The starting design is a 70-residue minibinder that lays its second strand along a loop of its target, a DUF1902 domain-containing protein from Cyanobacteriota. All structures and binding effects described here are computed, not measured in a laboratory.

Target: MESSVYQVDAFWDEEVAVWVATSDDVPGLATEADTIEALSQKLRDMVPELLLSNHLISADYTGAIAVQLTSHRQELIEVAS

Starting design: MYKFKVEIPGEGEIPFLVDTEESVLRVFKKIRGKGAKLIIPKNEDREKVLKVVKENKKEIEGIKLEVEEQ

The predicted pose of the binder on its target:
Amino acid sequence: MESSVYQVDAFWDEEVAVWVATSDDVPGLATEADTIEALSQKLRDMVPELLLSNHLISADYTGAIAVQLTSHRQELIEVAS
Amino acid sequence: MYKFKVEIPGEGEIPFLVDTEESVLRVFKKIRGKGAKLIIPKNEDREKVLKVVKENKKEIEGIKLEVEEQ
Repeated sequence: MESSVYQVDAFWDEEVAVWVATSDDVPGLATEADTIEALSQKLRDMVPELLLSNHLISADYTGAIAVQLTSHRQELIEVAS
Repeated sequence: MYKFKVEIPGEGEIPFLVDTEESVLRVFKKIRGKGAKLIIPKNEDREKVLKVVKENKKEIEGIKLEVEEQ
């Protein structure tokens, strides 16, 4: 199971206010979304197709695809007095 | 949805599935300077990809273009 978990990283782009998805495990993935939930919905459609296109899963595969989505966002929090 | 392939010397062809124009441009910026070739497939997404290429000539600089014939 662990060797079949596909890592996807989402980085917050503050200039355009979107989460940008990248992955070394899913070649050819390039997408973005306003929220992590919206991004996750896109991955449900895009990841299986890309894995098939890259021959990482077979055309007759019927099992589940495990994806770990990790979000990265840095914030500066001011301490009020 | 944008479907295309990118060929990088020594890496072979990588199929791309990209859903926004902004993400397409991010791919172009990432592969420029690598001797990359953008391969536009003969399918229903062809015109959409070509439109992005035509409208963003600066971002496509240094990337070779090929349109699959058949």

Binder residues 14–18 run beside the target's P27–E32 loop and reach a helical surface bearing target M46, E49 and L50. The binder's first helix faces target D13 and E32. Each trial edits the parent, the best binder so far, and is compared with it. Only edits from trials that improve on the parent carry forward.

Binder D19 forms a salt bridge with target K42, hydrogen-bonds to T31 and touches M46. What does D19→F do?

Prediction: It is expected to hurt badly. The binder can no longer be placed reliably, plausibly because a bulky, uncharged ring replaces neither polar interaction.

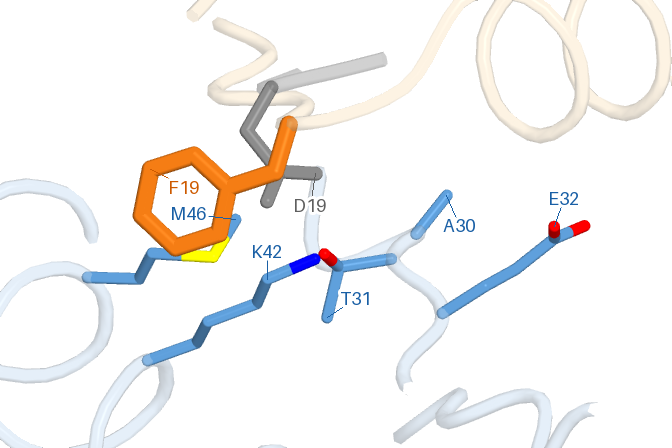
D19→F, with the old side chain gray, the new one orange and target residues including T31, K42 and M46 blue. These views use one predicted model apiece and draw its polar contacts as dashes; the text follows the consensus of the predictions, so the two can differ.

On the binder's second strand, F16 rests on target G28, and V18 on target A30. How does F16→Y/V18→A fare?

Prediction: The pair is expected to help and is kept. Y16 still covers target G28 and A18 only grazes the target, while binder L17 and D19 gain backbone hydrogen bonds to target A30. Binder M1 reaches target M46, though T20 and S23 lose contacts with target E32. Alanine may let the backbones draw closer, but neither edit is tested alone.

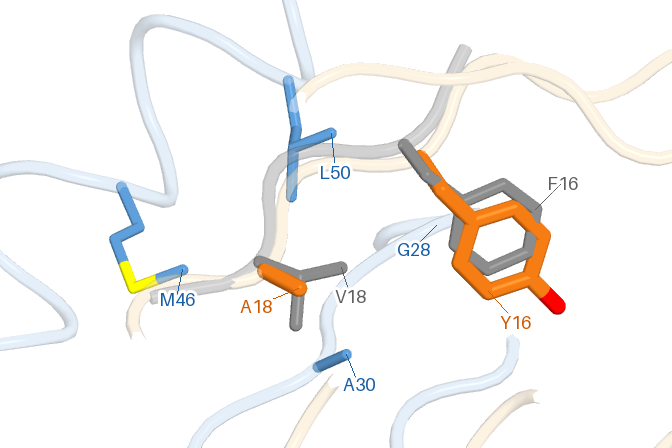
F16→Y/V18→A beside target G28, A30, M46 and L50.

Binder P15 touches target S53 and N54, while S23 hydrogen-bonds to the backbone of target A30. What follows from P15→S/S23→D?

Prediction: Little change is expected. S15 keeps the S53 contact and makes a backbone hydrogen bond to N54. D23 lies against target A30, T31 and the like-charged E32, so gains and losses may cancel.

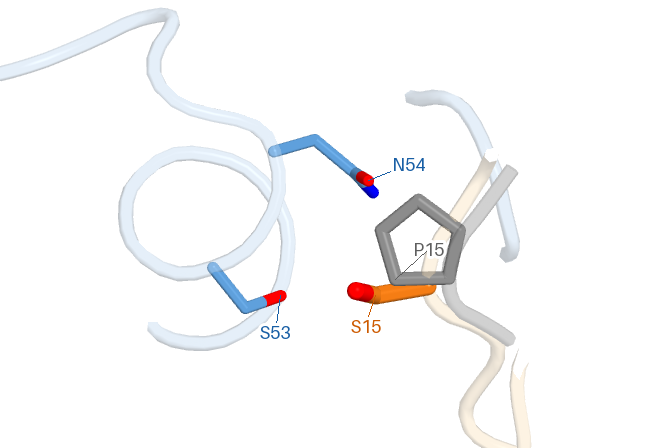
P15→S beside target S53 and N54.

Binder L17 nestles against target M46, E49 and L50, whereas loop residue I60 has no lasting target contact. What about L17→A/I60→L?

Prediction: This is expected to hurt. A17 retains its backbone hydrogen bonds but loses target M46 and E49, and L60 stays off the interface. Reduced nonpolar packing is the likely cost.

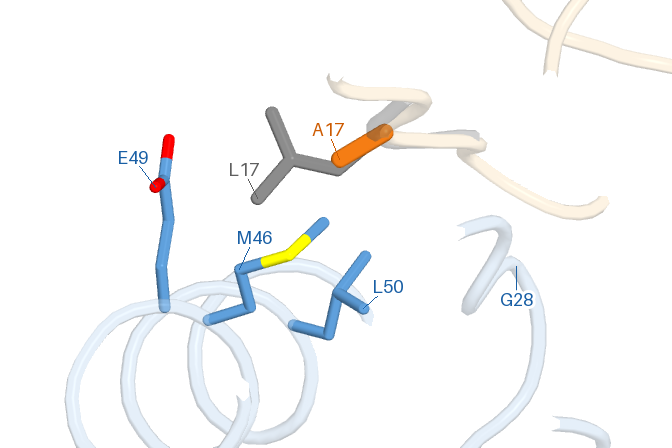
L17→A with target G28, M46, E49 and L50.

Binder R26 pairs with target D13 and leans on V20, while L17 occupies the helical patch. How does L17→M/R26→V compare?

Prediction: Together they are expected to hurt severely. M17 preserves leucine's contacts, but V26 no longer holds the target. That points to the lost arginine, although methionine may share the blame.

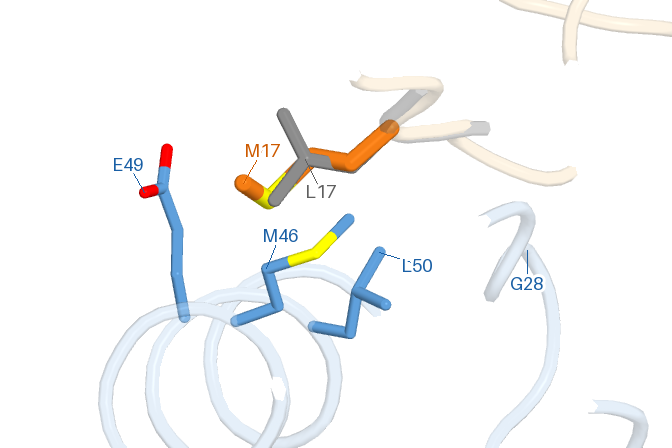
L17→M with target G28, M46, E49 and L50.

Binder I14, on the second strand, sits against target P27. Does I14→S matter?

Prediction: It is expected to make little difference. Serine gives up the contact, suggesting that this packing contributes little.

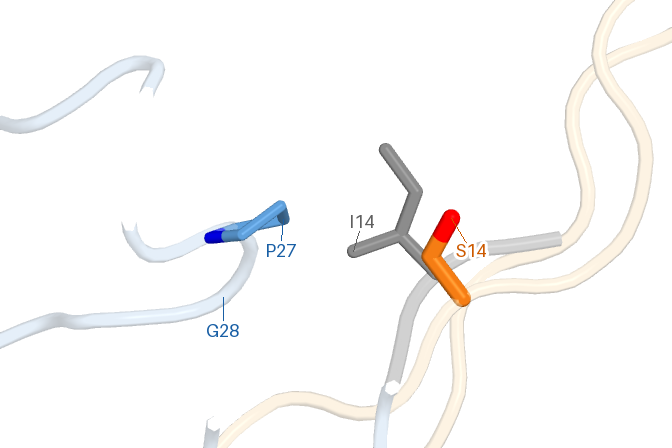
I14→S near target P27 and G28.

Binder A18 skims target A30 and M46, and E22 in the first helix touches target E32. What comes of A18→R/E22→S?

Prediction: The trial is expected to hurt greatly, leaving no dependable placement. Arginine may be too large where the backbones meet, though its effect is not separated from serine's.

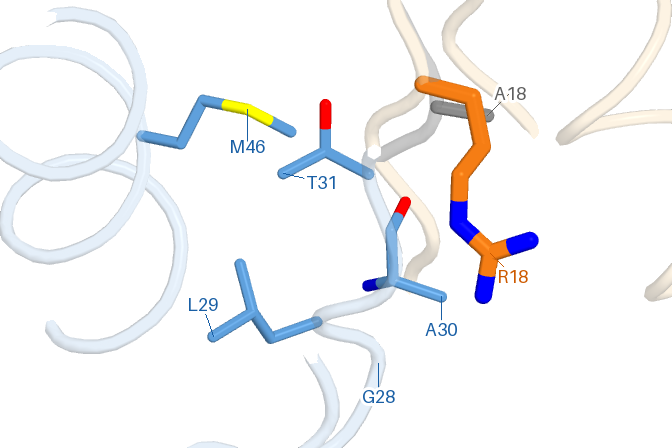
A18→R beside target G28–T31 and M46.

Binder E21 and D45, in the first and second helices, make no consistent target contact. What does E21→K/D45→S do?

Prediction: These edits are expected to help, and both join the parent. Neither new residue engages the target, so contacts do not explain the gain. A less negative binder might suit this acidic target.

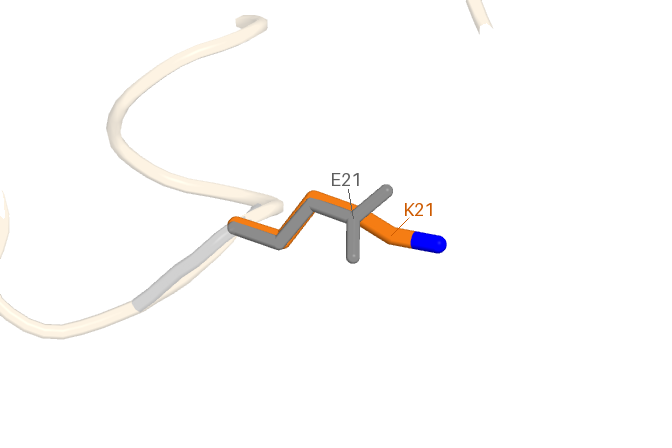
E21→K, with no target residue near enough to draw.

Binder M1 touches target M46, and A18 brushes target A30 and M46. How does M1→L/A18→V turn out?

Prediction: It is expected to hurt sharply. L1 loses its contact. V18 presses on target A30, but binder L17 and D19 lose their backbone hydrogen bonds to that residue, and D19 stops packing against target T31. Branched valine probably holds the chains apart, although the first edit may contribute.

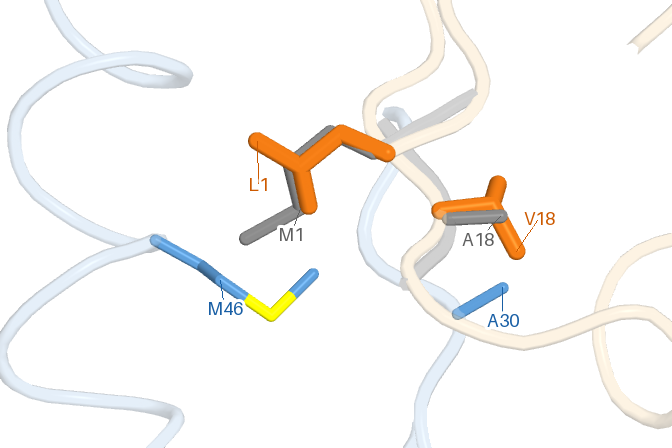
M1→L/A18→V near target A30 and M46.

Binder E22 lies close to another glutamate, target E32. What is the effect of E22→R?

Prediction: Reversing the charge is expected to help, and the edit carries forward. R22 forms a salt bridge with target E32 and rests against it and target V16, apparently turning repulsion into attraction.

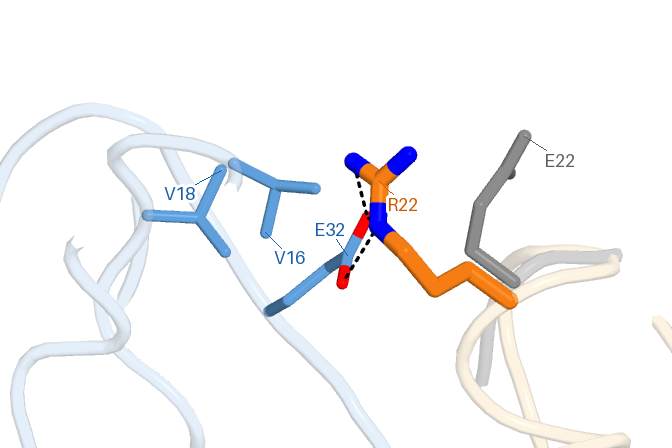
E22→R with target V16, V18 and E32.

Binder L17 contacts target M46, E49 and L50, while the binder's own L50, in its second helix, is off the interface. What about L17→A/L50→F?

Prediction: The combination is expected to hurt. Of those three target residues, A17 reaches only L50, and binder F50 adds no contact. The shortened side chain at 17 again seems responsible.

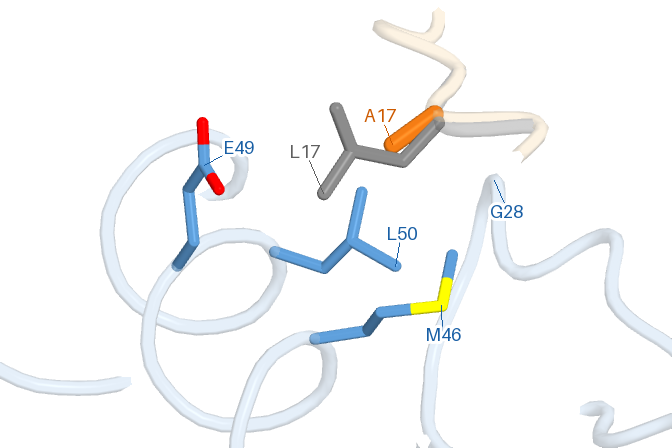
L17→A beside target G28, M46, E49 and L50.

Binder P15 still lies against target S53 and N54. What does P15→S do alone?

Prediction: Binding is expected to stay about level. Serine exchanges that packing for a backbone hydrogen bond to target N54, perhaps an even trade.

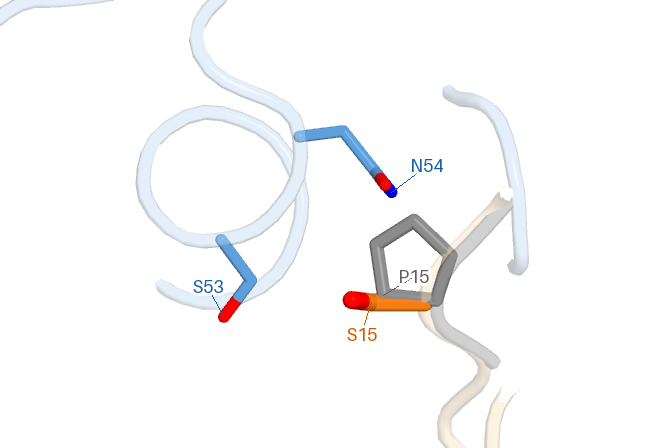
P15→S near target S53 and N54.

Binder R26 now forms salt bridges with both target D13 and E32 and touches V20. How does R26→M fare?

Prediction: Methionine is expected to hurt. It keeps the V20 contact but loses both bridges, while binder T20 gains a hydrogen bond to target E32. Packing alone seems unable to replace the charge.

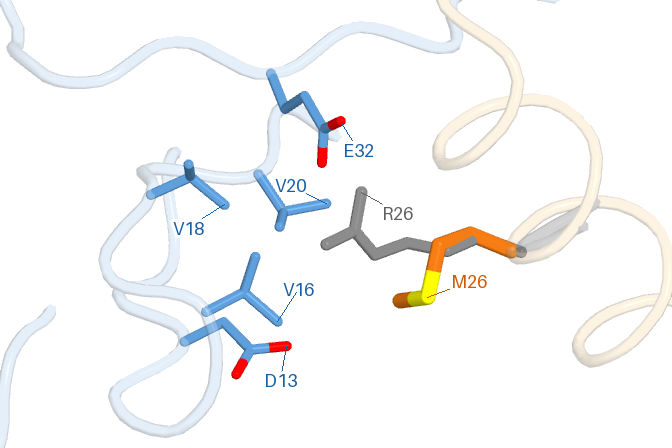
R26→M among target D13, V20 and E32.

Binder Y16 covers target G28, and R26 spans target D13, V20 and E32. What follows from Y16→Q/R26→K?

Prediction: The pair is expected to hurt badly. Q16 scarcely reaches target G28 and L50. K26 holds target D13 and V20 but loses E32, which binder T20 now hydrogen-bonds. The missing ring, the missing bridge or both could account for the drop.

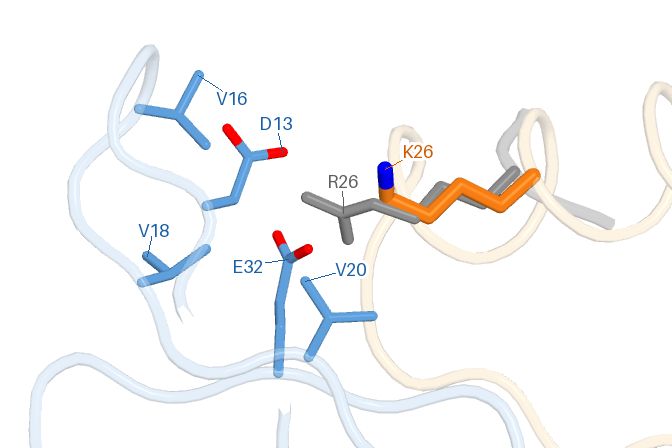
R26→K among target D13, V20 and E32.

Binder A18 lightly touches target A30 and M46, while D19 in the following loop engages target A30, T31, K42 and M46. What does A18→R/D19→E do?

Prediction: This trial is expected to hurt severely, and no reliable bound arrangement emerges. Glutamate keeps the charge, but two longer side chains may overcrowd this junction.

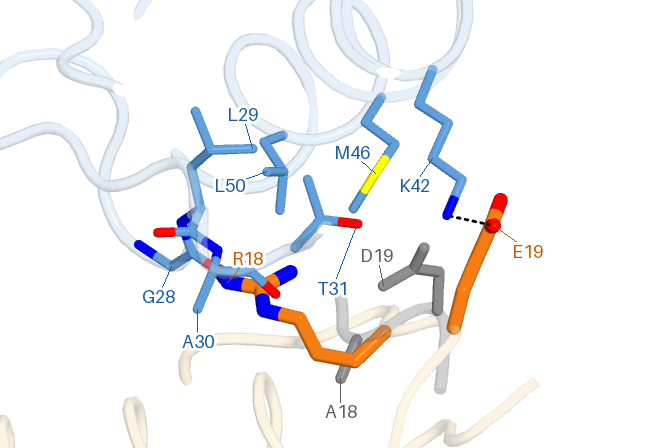
A18→R/D19→E with target A30, T31, K42 and M46.

Binder L17 remains against target M46, E49 and L50. What happens with L17→A by itself?

Prediction: Even alone, it is expected to hurt. Backbone hydrogen bonds to target G28 and A30 survive while the M46 and E49 contacts vanish, implying that leucine's side chain matters in its own right.

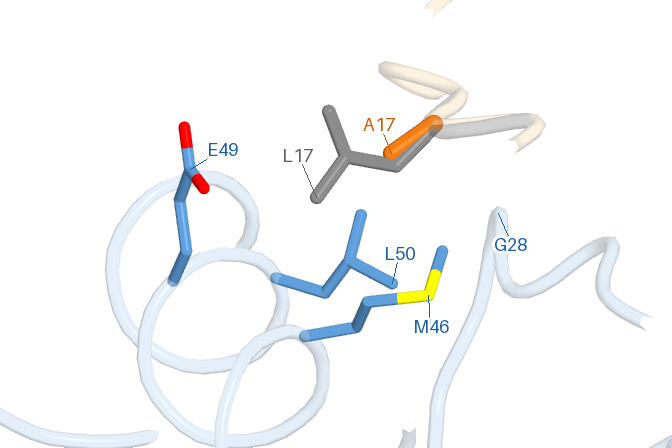
L17→A facing target G28, M46, E49 and L50.

Binder Y16 lies over target G28, and A18 just reaches target A30 and M46. How does Y16→T/A18→F compare?

Prediction: These edits are expected to hurt greatly. T16 still touches G28 and F18 makes only glancing contact, but binder D19 loses its backbone hydrogen bond to target A30 and its packing against target T31. Bulk at 18 probably disturbs the pairing, and removing the ring at 16 may add to the cost.

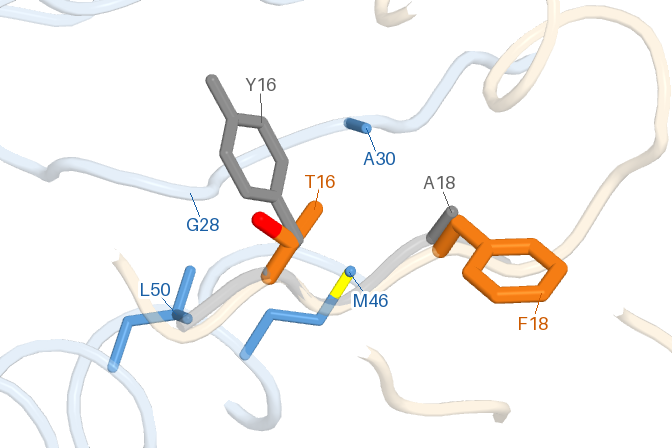
Y16→T/A18→F beside target G28, A30, M46 and L50.

The best design carries F16→Y/V18→A/E21→K/E22→R/D45→S and is predicted to bind far better than the start.

Final design: MYKFKVEIPGEGEIPYLADTKRSVLRVFKKIRGKGAKLIIPKNESREKVLKVVKENKKEIEGIKLEVEEQ

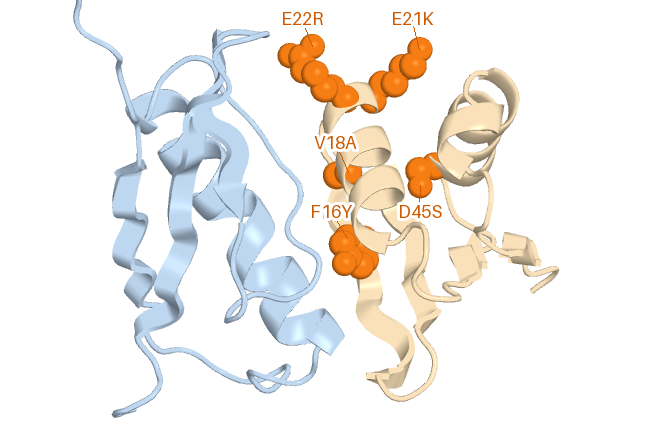
The final complex, with the target pale blue, the binder pale orange and side chains that differ from the start as orange spheres.

Against this target, the predictions favor backbone pairing between binder positions 17 and 19 and target G28 and A30. They favor leucine at 17 for the patch around target M46, and aspartate at 19 for target T31 and K42. A small residue at 18 and an aromatic ring at 16 also appear preferable, though that evidence comes from paired edits. On the first helix, arginines at 22 and 26 complement target E32 and D13, and less negative charge away from the interface may help. Binder positions 14 and 15 tolerate serine. The things to avoid are shortening 17, adding bulk at 18 or 19, placing an acid at 22 and removing the positive charge at 26.